The site on this aspartyl protease from Cyanobacteriota posed a problem of mixed chemistry. Aliphatic and aromatic side chains lay close to acidic ones, on a surface made of strands, loops and a helical segment. An antibody Fv had to cover nonpolar groups without leaving their charged neighbours cut off from water and short of partners.

Target sequence: MINGYFGSEGELFFEIDLIAADGSIITVDALLDTGFTDWLAMNIQDAESLNWSFEGEREMKTARGTANFNLYRGSISFEGEPLNIPVLVGEDISEILIGLPWLERWRLVVDKPANLLTLGS

Starting Fv: VH: QVQLVQSGAEVKKPGASVKVSCKAFGYTFNDYVIHWVRQAPGQGLEWVGWINALLTQIRYAQKFQGRVTMTRDTSISTAYMELSRLRSDDTAVYYCARAKRSRPRILDSWGQGTMVTVSS VL: DIQMTQSPSSVSASVGDRVTIACQASQYVSSKVNWYQQRPGKAPQLLIYAASTLQSGVPSRFSGSGSGTDFTLTINSLQPEDFATYYCQQGFNSPSTFGGGTKLEIK

Predicted complex (target, then binder):
């Protein structure tokens, strides 16, 4: 279980560990978005800097309609467990996003009045 | 030996901008995050923001949002902080400091500081 | 923003004394508190991270403790070079915030 923090506008931020292709750990602030239906999204510069591999394109339904995204293969570490995951990559993504697959695996607790935000087993 | 070397002192008028540089020596620049912290004369430490050297992630303290821009040039191992629309209460020593990418909030080495004076 | 409250704001002590500095967070910060020493006219230097882990090269007379909201820096057998200002910092969230500082002066 990890503790997150609320952004200035109430955003749900968690520190997560990305595993670069060379095996090094890079800790980043990730924005949890319950409207995002995949594991991880980031801009292309970050995916390339991690030396993650392009795997193709995938069509996705978004709130604004259907869009195509570049798909990369990436790795994360959470609660000591490394995972290989698909990563959605675009040019204009300004945040590192995490989505619903995290909540199928780990419990999210959001209690803004108590200033409590947790994710994990 | 690890060293962060900052640009020299600046004197500015209100409304101007200042850009402070921070050049890294003795370590792999991309393995670290760069923080900027300021200290007004006789006062404590105030966090301004941070920039990742490998990734594009940047965070600013809300107080500076809209007035501060942090950049870096990895080819010369240098980070920059630019503060615009300066006011007299921006007079401070501005420090850069590094943190490991895997522990990005622990400031393990600091630059010597850059005095920025804002006066009419 | 998480406020970090240091006490006392200043301490007057002699070489050989034991000094304790307190730092309190306005909310839970786990063990993610770091301590820095700043000598007059110099940049801060990291002493302790993760509440209790000494940075490499820091003398063993420095120690830290605490978790949650209450944290302590202790200097055993104060030395002349220890007269400086000490800052706590929470590394739990953004913005990363510092305590107001504790100035340690020679008696």
């Amino acid at each position: 279980m990890i503790n997150g923090y609320f952004g200035s506008e109430g955003e749900l931020f968690f520190e997560i560990d990305l595993i670069a292709a060379d095996g090094s750990i890079i800790t980043v602030d990730a924005l949890l978005d319950t409207g995002f239906t995949d594991w991880l999204a980031m801009n292309i510069q970050d995916a390339e800097s991690l030396n993650w591999s392009f795997e193709g394109e995938r069509e996705m339904k978004t709130a604004r309609g259907t869009a195509n995204f570049n798909l990369y293969r990436g790795s994360i570490s959470f609660e000591g467990e490394p995972l290989n995951i698909p990563v959605l990559v675009g040019e204009d993504i300004s945040e590192i996003l995490i989505g619903l697959p995290w909540l199928e695996r780990w419990r999210l607790v959001v209690d803004k009045p108590a200033n409590l935000l947790t994710l994990g087993s | 030996q690890v060293q962060l070397v900052q640009s020299g002192a600046e004197v500015k008028k209100p409304g101007a901008s200042v850009k402070v540089s921070c050049k890294a020596f003795g370590y792999t620049f991309n393995d670290y995050v760069i923080h900027w912290v300021r200290q007004a004369p006789g006062q404590g430490l105030e966090w301004v923001g941070w920039i990742n050297a490998l990734l594009t992630q940047i965070r600013y303290a809300q107080k500076f949002q809209g007035r501060v821009t942090m950049t870096r040039d990895t080819s010369i191992s240098t980070a920059y902080m630019e503060l615009s629309r300066l006011r007299s209460d921006d007079t401070a020593v501005y420090y850069c400091a590094r943190a490991k990418r895997s522990r990005p909030r622990i400031l393990d080495s600091w630059g010597q500081g850059t005095m920025v004076t804002v006066s009419s | 923003d998480i406020q970090m409250t240091q006490s006392p704001s200043s301490v007057s002590a002699s070489v050989g004394d034991r000094v304790t500095i307190a730092c309190q967070a306005s909310q839970y910060v786990s063990s993610k508190v770091n301590w820095y020493q700043q000598r007059p006219g110099k940049a801060p230097q990291l002493l302790i991270y993760a509440a209790s882990t000494l940075q490499s090269g820091v003398p063993s007379r420095f120690s830290g403790s605490g978790s949650g909201t209450d944290f302590t820096l202790t200097i055993n057998s104060l030395q002349p070079e220890d007269f400086a200002t000490y800052y706590c910092q929470q590394g739990f969230n953004s913005p990363s915030t510092f305590g107001g500082g504790t100035k340690l002066e020679i008696k």

All structures and outcomes here were predicted computationally, and none was tested by experiment. Residues were numbered sequentially along each chain, not by an antibody convention. Each mutant was compared with the baseline, meaning the best design up to that point, and a mutation was carried forward only where stated.

## Light-chain S94Q

Light-chain S94, in CDR-L3, rested against target Y5. Changing it to glutamine left the ranking about the same. The longer side chain still lay against that tyrosine, and its amide apparently found nothing useful to add.

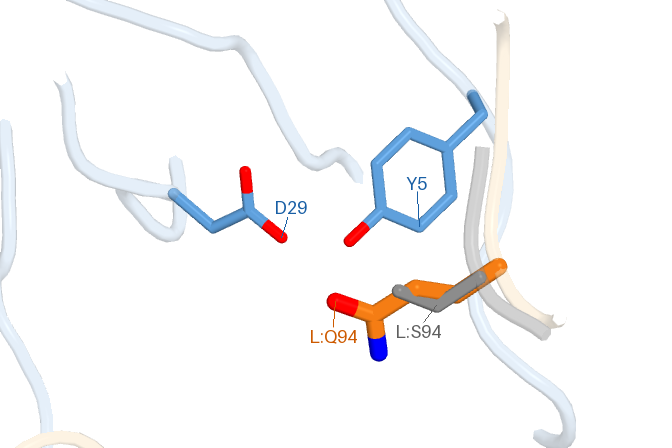
Light-chain S94Q, with the old side chain in gray, the new one in orange, and target Y5 and D29 in blue. Only one of the repeated predictions is pictured each time, with dashes for its possible hydrogen bonds; the text follows the consensus of the predictions, so the two can differ.

## Heavy-chain T56N

In CDR-H2, heavy-chain T56 hydrogen-bonded to target N43 and D46, and also met D46 through packing and its own backbone. The asparagine mutant ranked far worse and could not be placed reliably on the target. Asparagine can also form hydrogen bonds, so the site probably depended on the particular reach and shape of threonine.

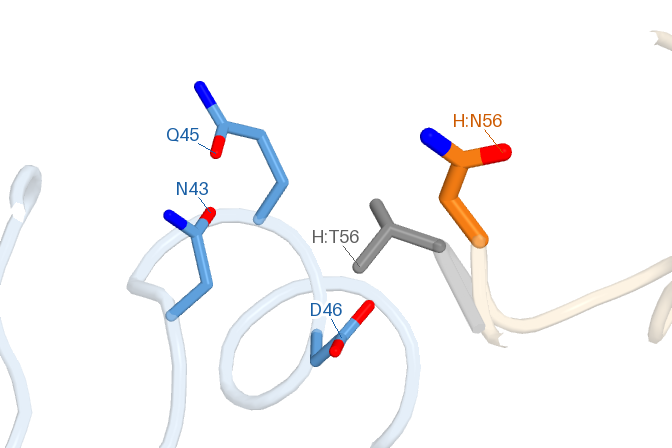
Heavy-chain T56N beside target N43, Q45 and D46.

## Light-chain Y28H

Histidine replaced light-chain Y28, a CDR-L1 residue that only grazed target N3. The calculation showed no real preference between them. Histidine made the same glancing contact, while light-chain S94 lost its packing against target Y5. Neither contact seemed to matter much in this baseline.

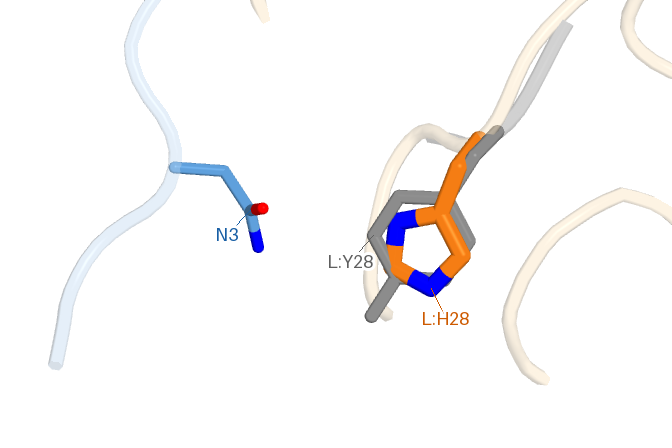
Light-chain Y28H near target N3.

## Heavy-chain L54D

Heavy-chain L54, in CDR-H2, lay against target I26 and S49. With aspartate in its place, the design was predicted to bind far more weakly, and its position on the target became uncertain. The likely cause was the loss of nonpolar contact with the isoleucine, compounded by the cost of removing water from a carboxylate.

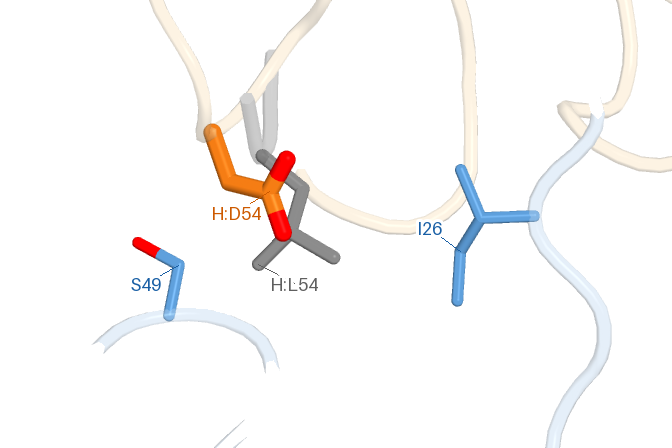
Heavy-chain L54D, overlaid on the baseline's pose, with target I26 and S49.

## Heavy-chain L55Y

The neighbouring heavy-chain L55, which nestled among target I26, D46 and L50, was changed to tyrosine. This mutant was strongly disfavored by the calculation. No dependable arrangement of the complex emerged, but a long, rigid phenol may have fitted poorly in a space that accommodated leucine.

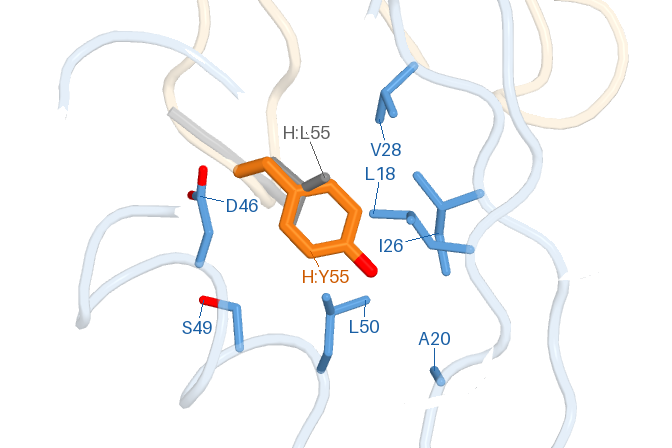
Heavy-chain L55Y, overlaid on the baseline's pose, among target residues including I26, V28, D46 and L50.

## Light-chain P95W

Light-chain P95, in CDR-L3, had no consistent contact with the target. When tryptophan replaced it, the modelled interface improved, and the mutant became the baseline. The indole packed against target Y5 and F13, while the adjacent light-chain S94 gained hydrogen bonds to target Y5 and D29. The benefit probably came from covering an aromatic patch, perhaps helped by a loop adjustment once proline was gone.

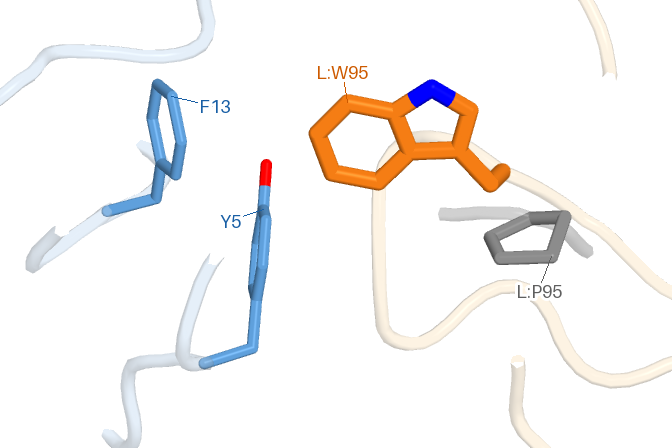
Light-chain P95W with target Y5 and F13.

## Heavy-chain Q57R

Arginine was substituted for heavy-chain Q57 of CDR-H2, which touched target D29 and hydrogen-bonded to its backbone. The mutant was superior by the score, so this mutation joined light-chain P95W in the baseline.

The arginine formed a salt bridge with target E95, packed against target E95 and I96, and hydrogen-bonded to the backbone of target S94. Elsewhere, heavy-chain R105 lost its salt bridge with target D29 and gained a hydrogen bond to target Y5. A long, positive side chain plausibly suited the acidic loop, although the surrounding rearrangement may also have contributed.

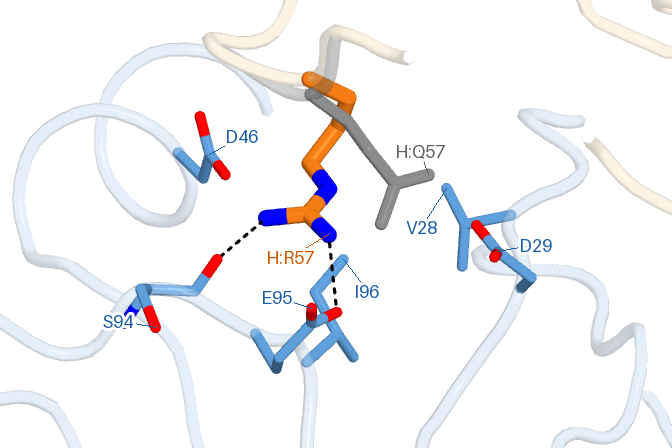
Heavy-chain Q57R among target residues including D29, S94, E95 and I96.

## Heavy-chain L54H

In this baseline, heavy-chain L54 packed against target I26 and S49, and its backbone hydrogen-bonded to that serine. On mutation to histidine, the modelled interface deteriorated sharply, leaving no trustworthy binding geometry. A flat, polar ring was presumably a poor substitute for an aliphatic surface, even without the negative charge of aspartate.

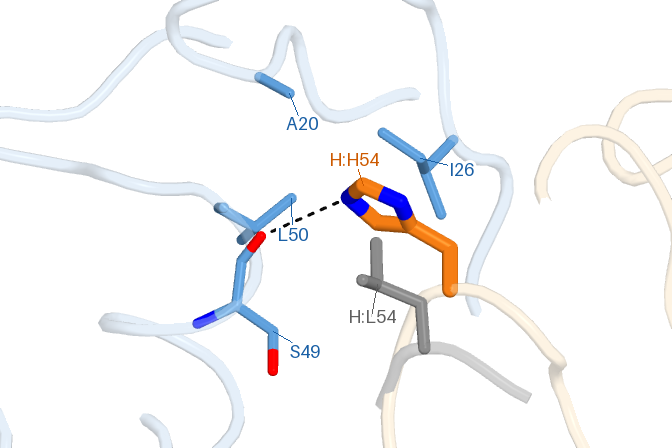
Heavy-chain L54H with target A20, I26, S49 and L50.

## Light-chain N93W

Light-chain N93, a CDR-L3 residue in contact with target Y5, was changed to tryptophan. The result was far inferior by the score, and the Fv could not be positioned with confidence. There may have been too little room for an indole. A nearby aromatic partner was evidently no guarantee that another ring would help.

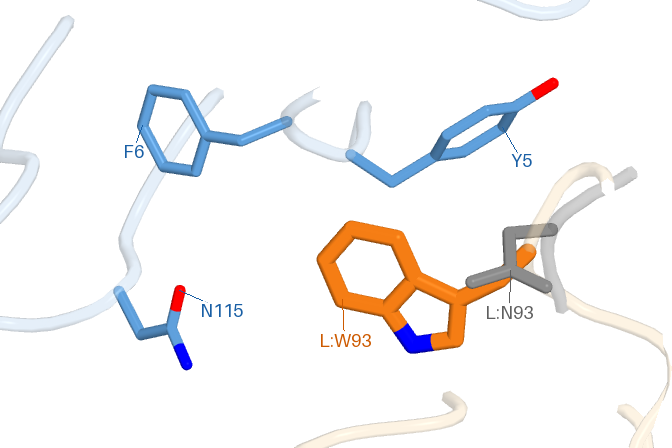
Light-chain N93W, overlaid on the baseline's pose, with target Y5, F6 and N115.

## Heavy-chain S102L

Heavy-chain S102, in CDR-H3, used its backbone to hydrogen-bond to target T27. Leucine at this position ranked far worse and gave no reliable model of the complex. The contacts did not explain the loss, since leucine could in principle have made the same backbone bond.

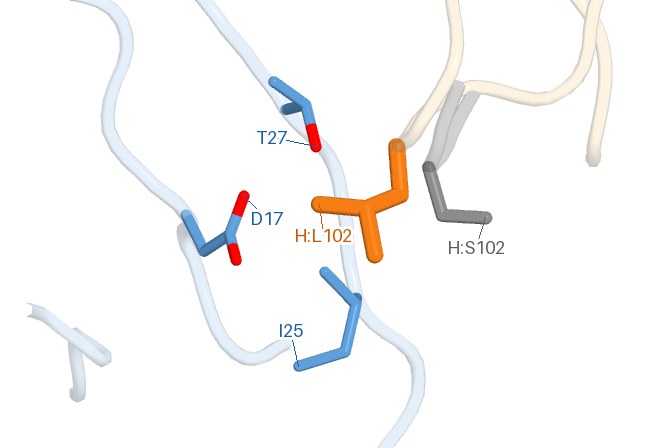
Heavy-chain S102L, overlaid on the baseline's pose, with target D17, I25 and T27.

## Heavy-chain L54S

Serine took the place of heavy-chain L54, the leucine lying against target I26 and S49. Predicted binding was much weaker, with no well-defined placement on the target. An acid, a polar ring and a small alcohol had now fared alike here, which suggested that the common problem was the missing hydrophobic packing.

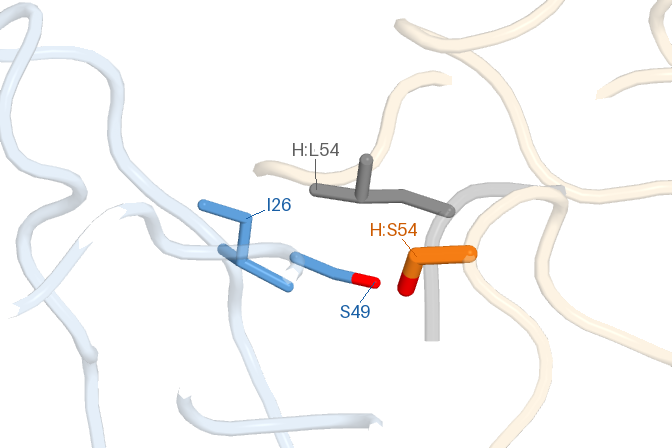
Heavy-chain L54S, overlaid on the baseline's pose, with target I26 and S49.

## Heavy-chain R101Q

Heavy-chain R101 of CDR-H3 hydrogen-bonded to target S24, leaned on target I26 and paired backbone to backbone with target T27. Its replacement by glutamine was favored by the calculation and entered the baseline. Glutamine kept the packing and the backbone pairing but lost the bond to target S24, so the contacts alone did not account for the gain. One possibility was that a neutral amide cost less than a charge to bury beside an isoleucine.

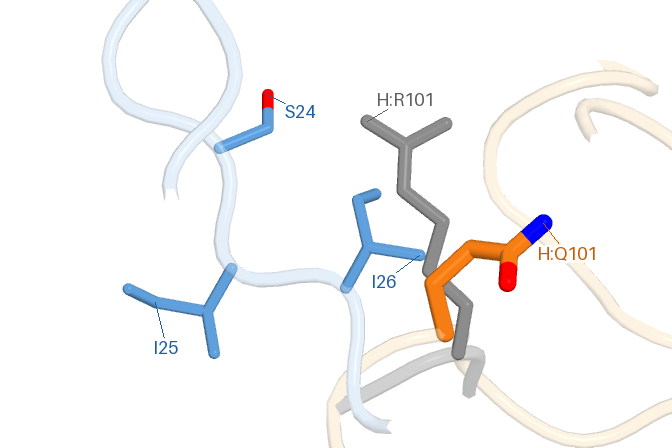
Heavy-chain R101Q alongside target S24, I25 and I26.

## Light-chain F92Y

Light-chain F92, in CDR-L3, lay across target N3, G4 and Y5. Mutation to tyrosine left predicted binding essentially unchanged. The ring still packed against target N3 and Y5, and the residue now hydrogen-bonded to the backbone of target G4. That bond may only have repaid the cost of taking the hydroxyl out of water.

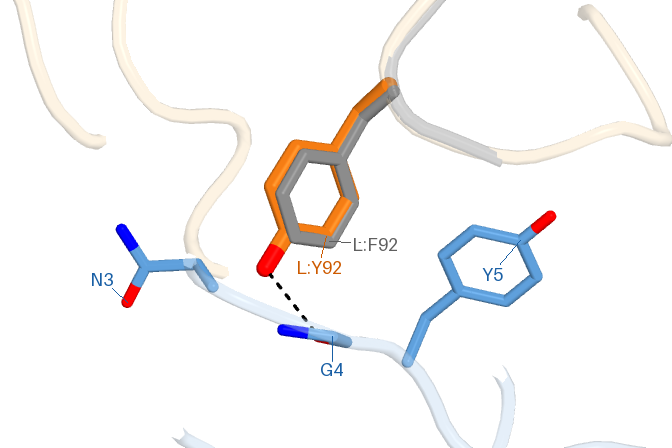
Light-chain F92Y with target N3, G4 and Y5.

## Heavy-chain S102R

Heavy-chain S102 now touched target I25 as well as bonding through its backbone to target T27. An arginine mutant ranked about level with the baseline. Both interactions persisted, perhaps because the flexible side chain could turn its charge toward solvent. Size alone was therefore unlikely to explain the earlier leucine result, although that mutant had a different baseline.

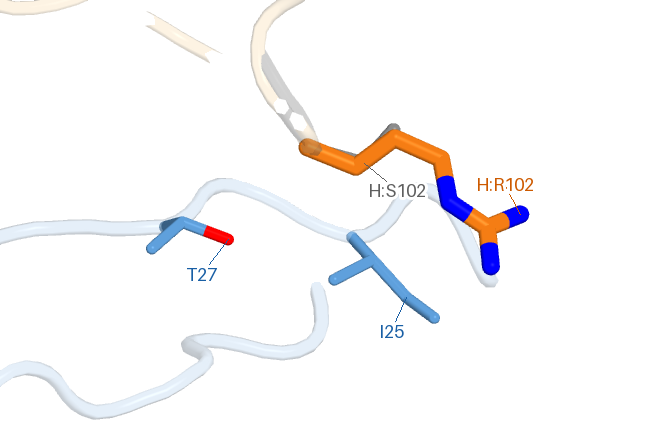
Heavy-chain S102R next to target I25 and T27.

## Heavy-chain S102G

Glycine removed the side chain of heavy-chain S102, the residue contacting target I25 and T27. The modelled interface was neither appreciably better nor worse. The backbone bond to target T27 remained, and packing against target I25 gave way to a hydrogen bond between backbones. This position seemed to contribute mainly through its main chain.

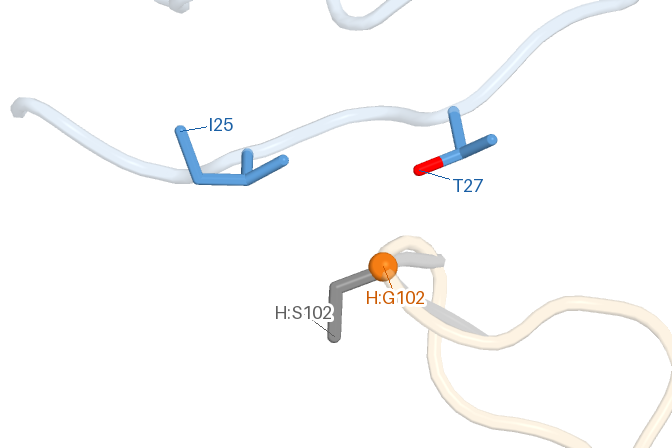
Heavy-chain S102G next to target I25 and T27.

## What the predictions favored

The best design combined heavy-chain Q57R+R101Q with light-chain P95W. It ranked far better than the start, and its interface was predicted with confidence.

Final Fv: VH: QVQLVQSGAEVKKPGASVKVSCKAFGYTFNDYVIHWVRQAPGQGLEWVGWINALLTRIRYAQKFQGRVTMTRDTSISTAYMELSRLRSDDTAVYYCARAKQSRPRILDSWGQGTMVTVSS VL: DIQMTQSPSSVSASVGDRVTIACQASQYVSSKVNWYQQRPGKAPQLLIYAASTLQSGVPSRFSGSGSGTDFTLTINSLQPEDFATYYCQQGFNSWSTFGGGTKLEIK

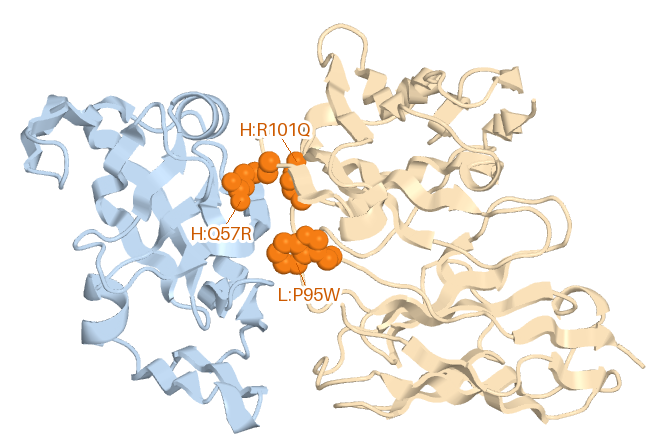
The whole final complex, with the target in pale blue, the binder in pale orange, and the side chains that differ from the start as orange spheres.

On the heavy chain, the predictions favored leucines at 54 and 55 against the patch around target I26, with threonine at 56 bonding to target N43 and D46. Arginine was preferred at heavy-chain 57, facing target E95, while heavy-chain R59 and R105 and light-chain K32 made further salt bridges whose importance was not tested. CDR-H3 held target T27 through backbone bonds. There, glutamine was preferred to arginine at heavy-chain 101, and serine, arginine or glycine served about equally at 102.

On the light chain, the predictions favored tryptophan at 95 over target Y5 and F13, and accepted either phenylalanine or tyrosine at 92. The changes to avoid, by the same calculations, were polar residues at heavy-chain 54, tyrosine at 55, asparagine at 56 and leucine at 102, along with tryptophan at light-chain 93. Overall, the favored binder offered closely fitted aliphatic groups to the nonpolar patch, a large ring to the aromatic patch and positive charge to the target's acids.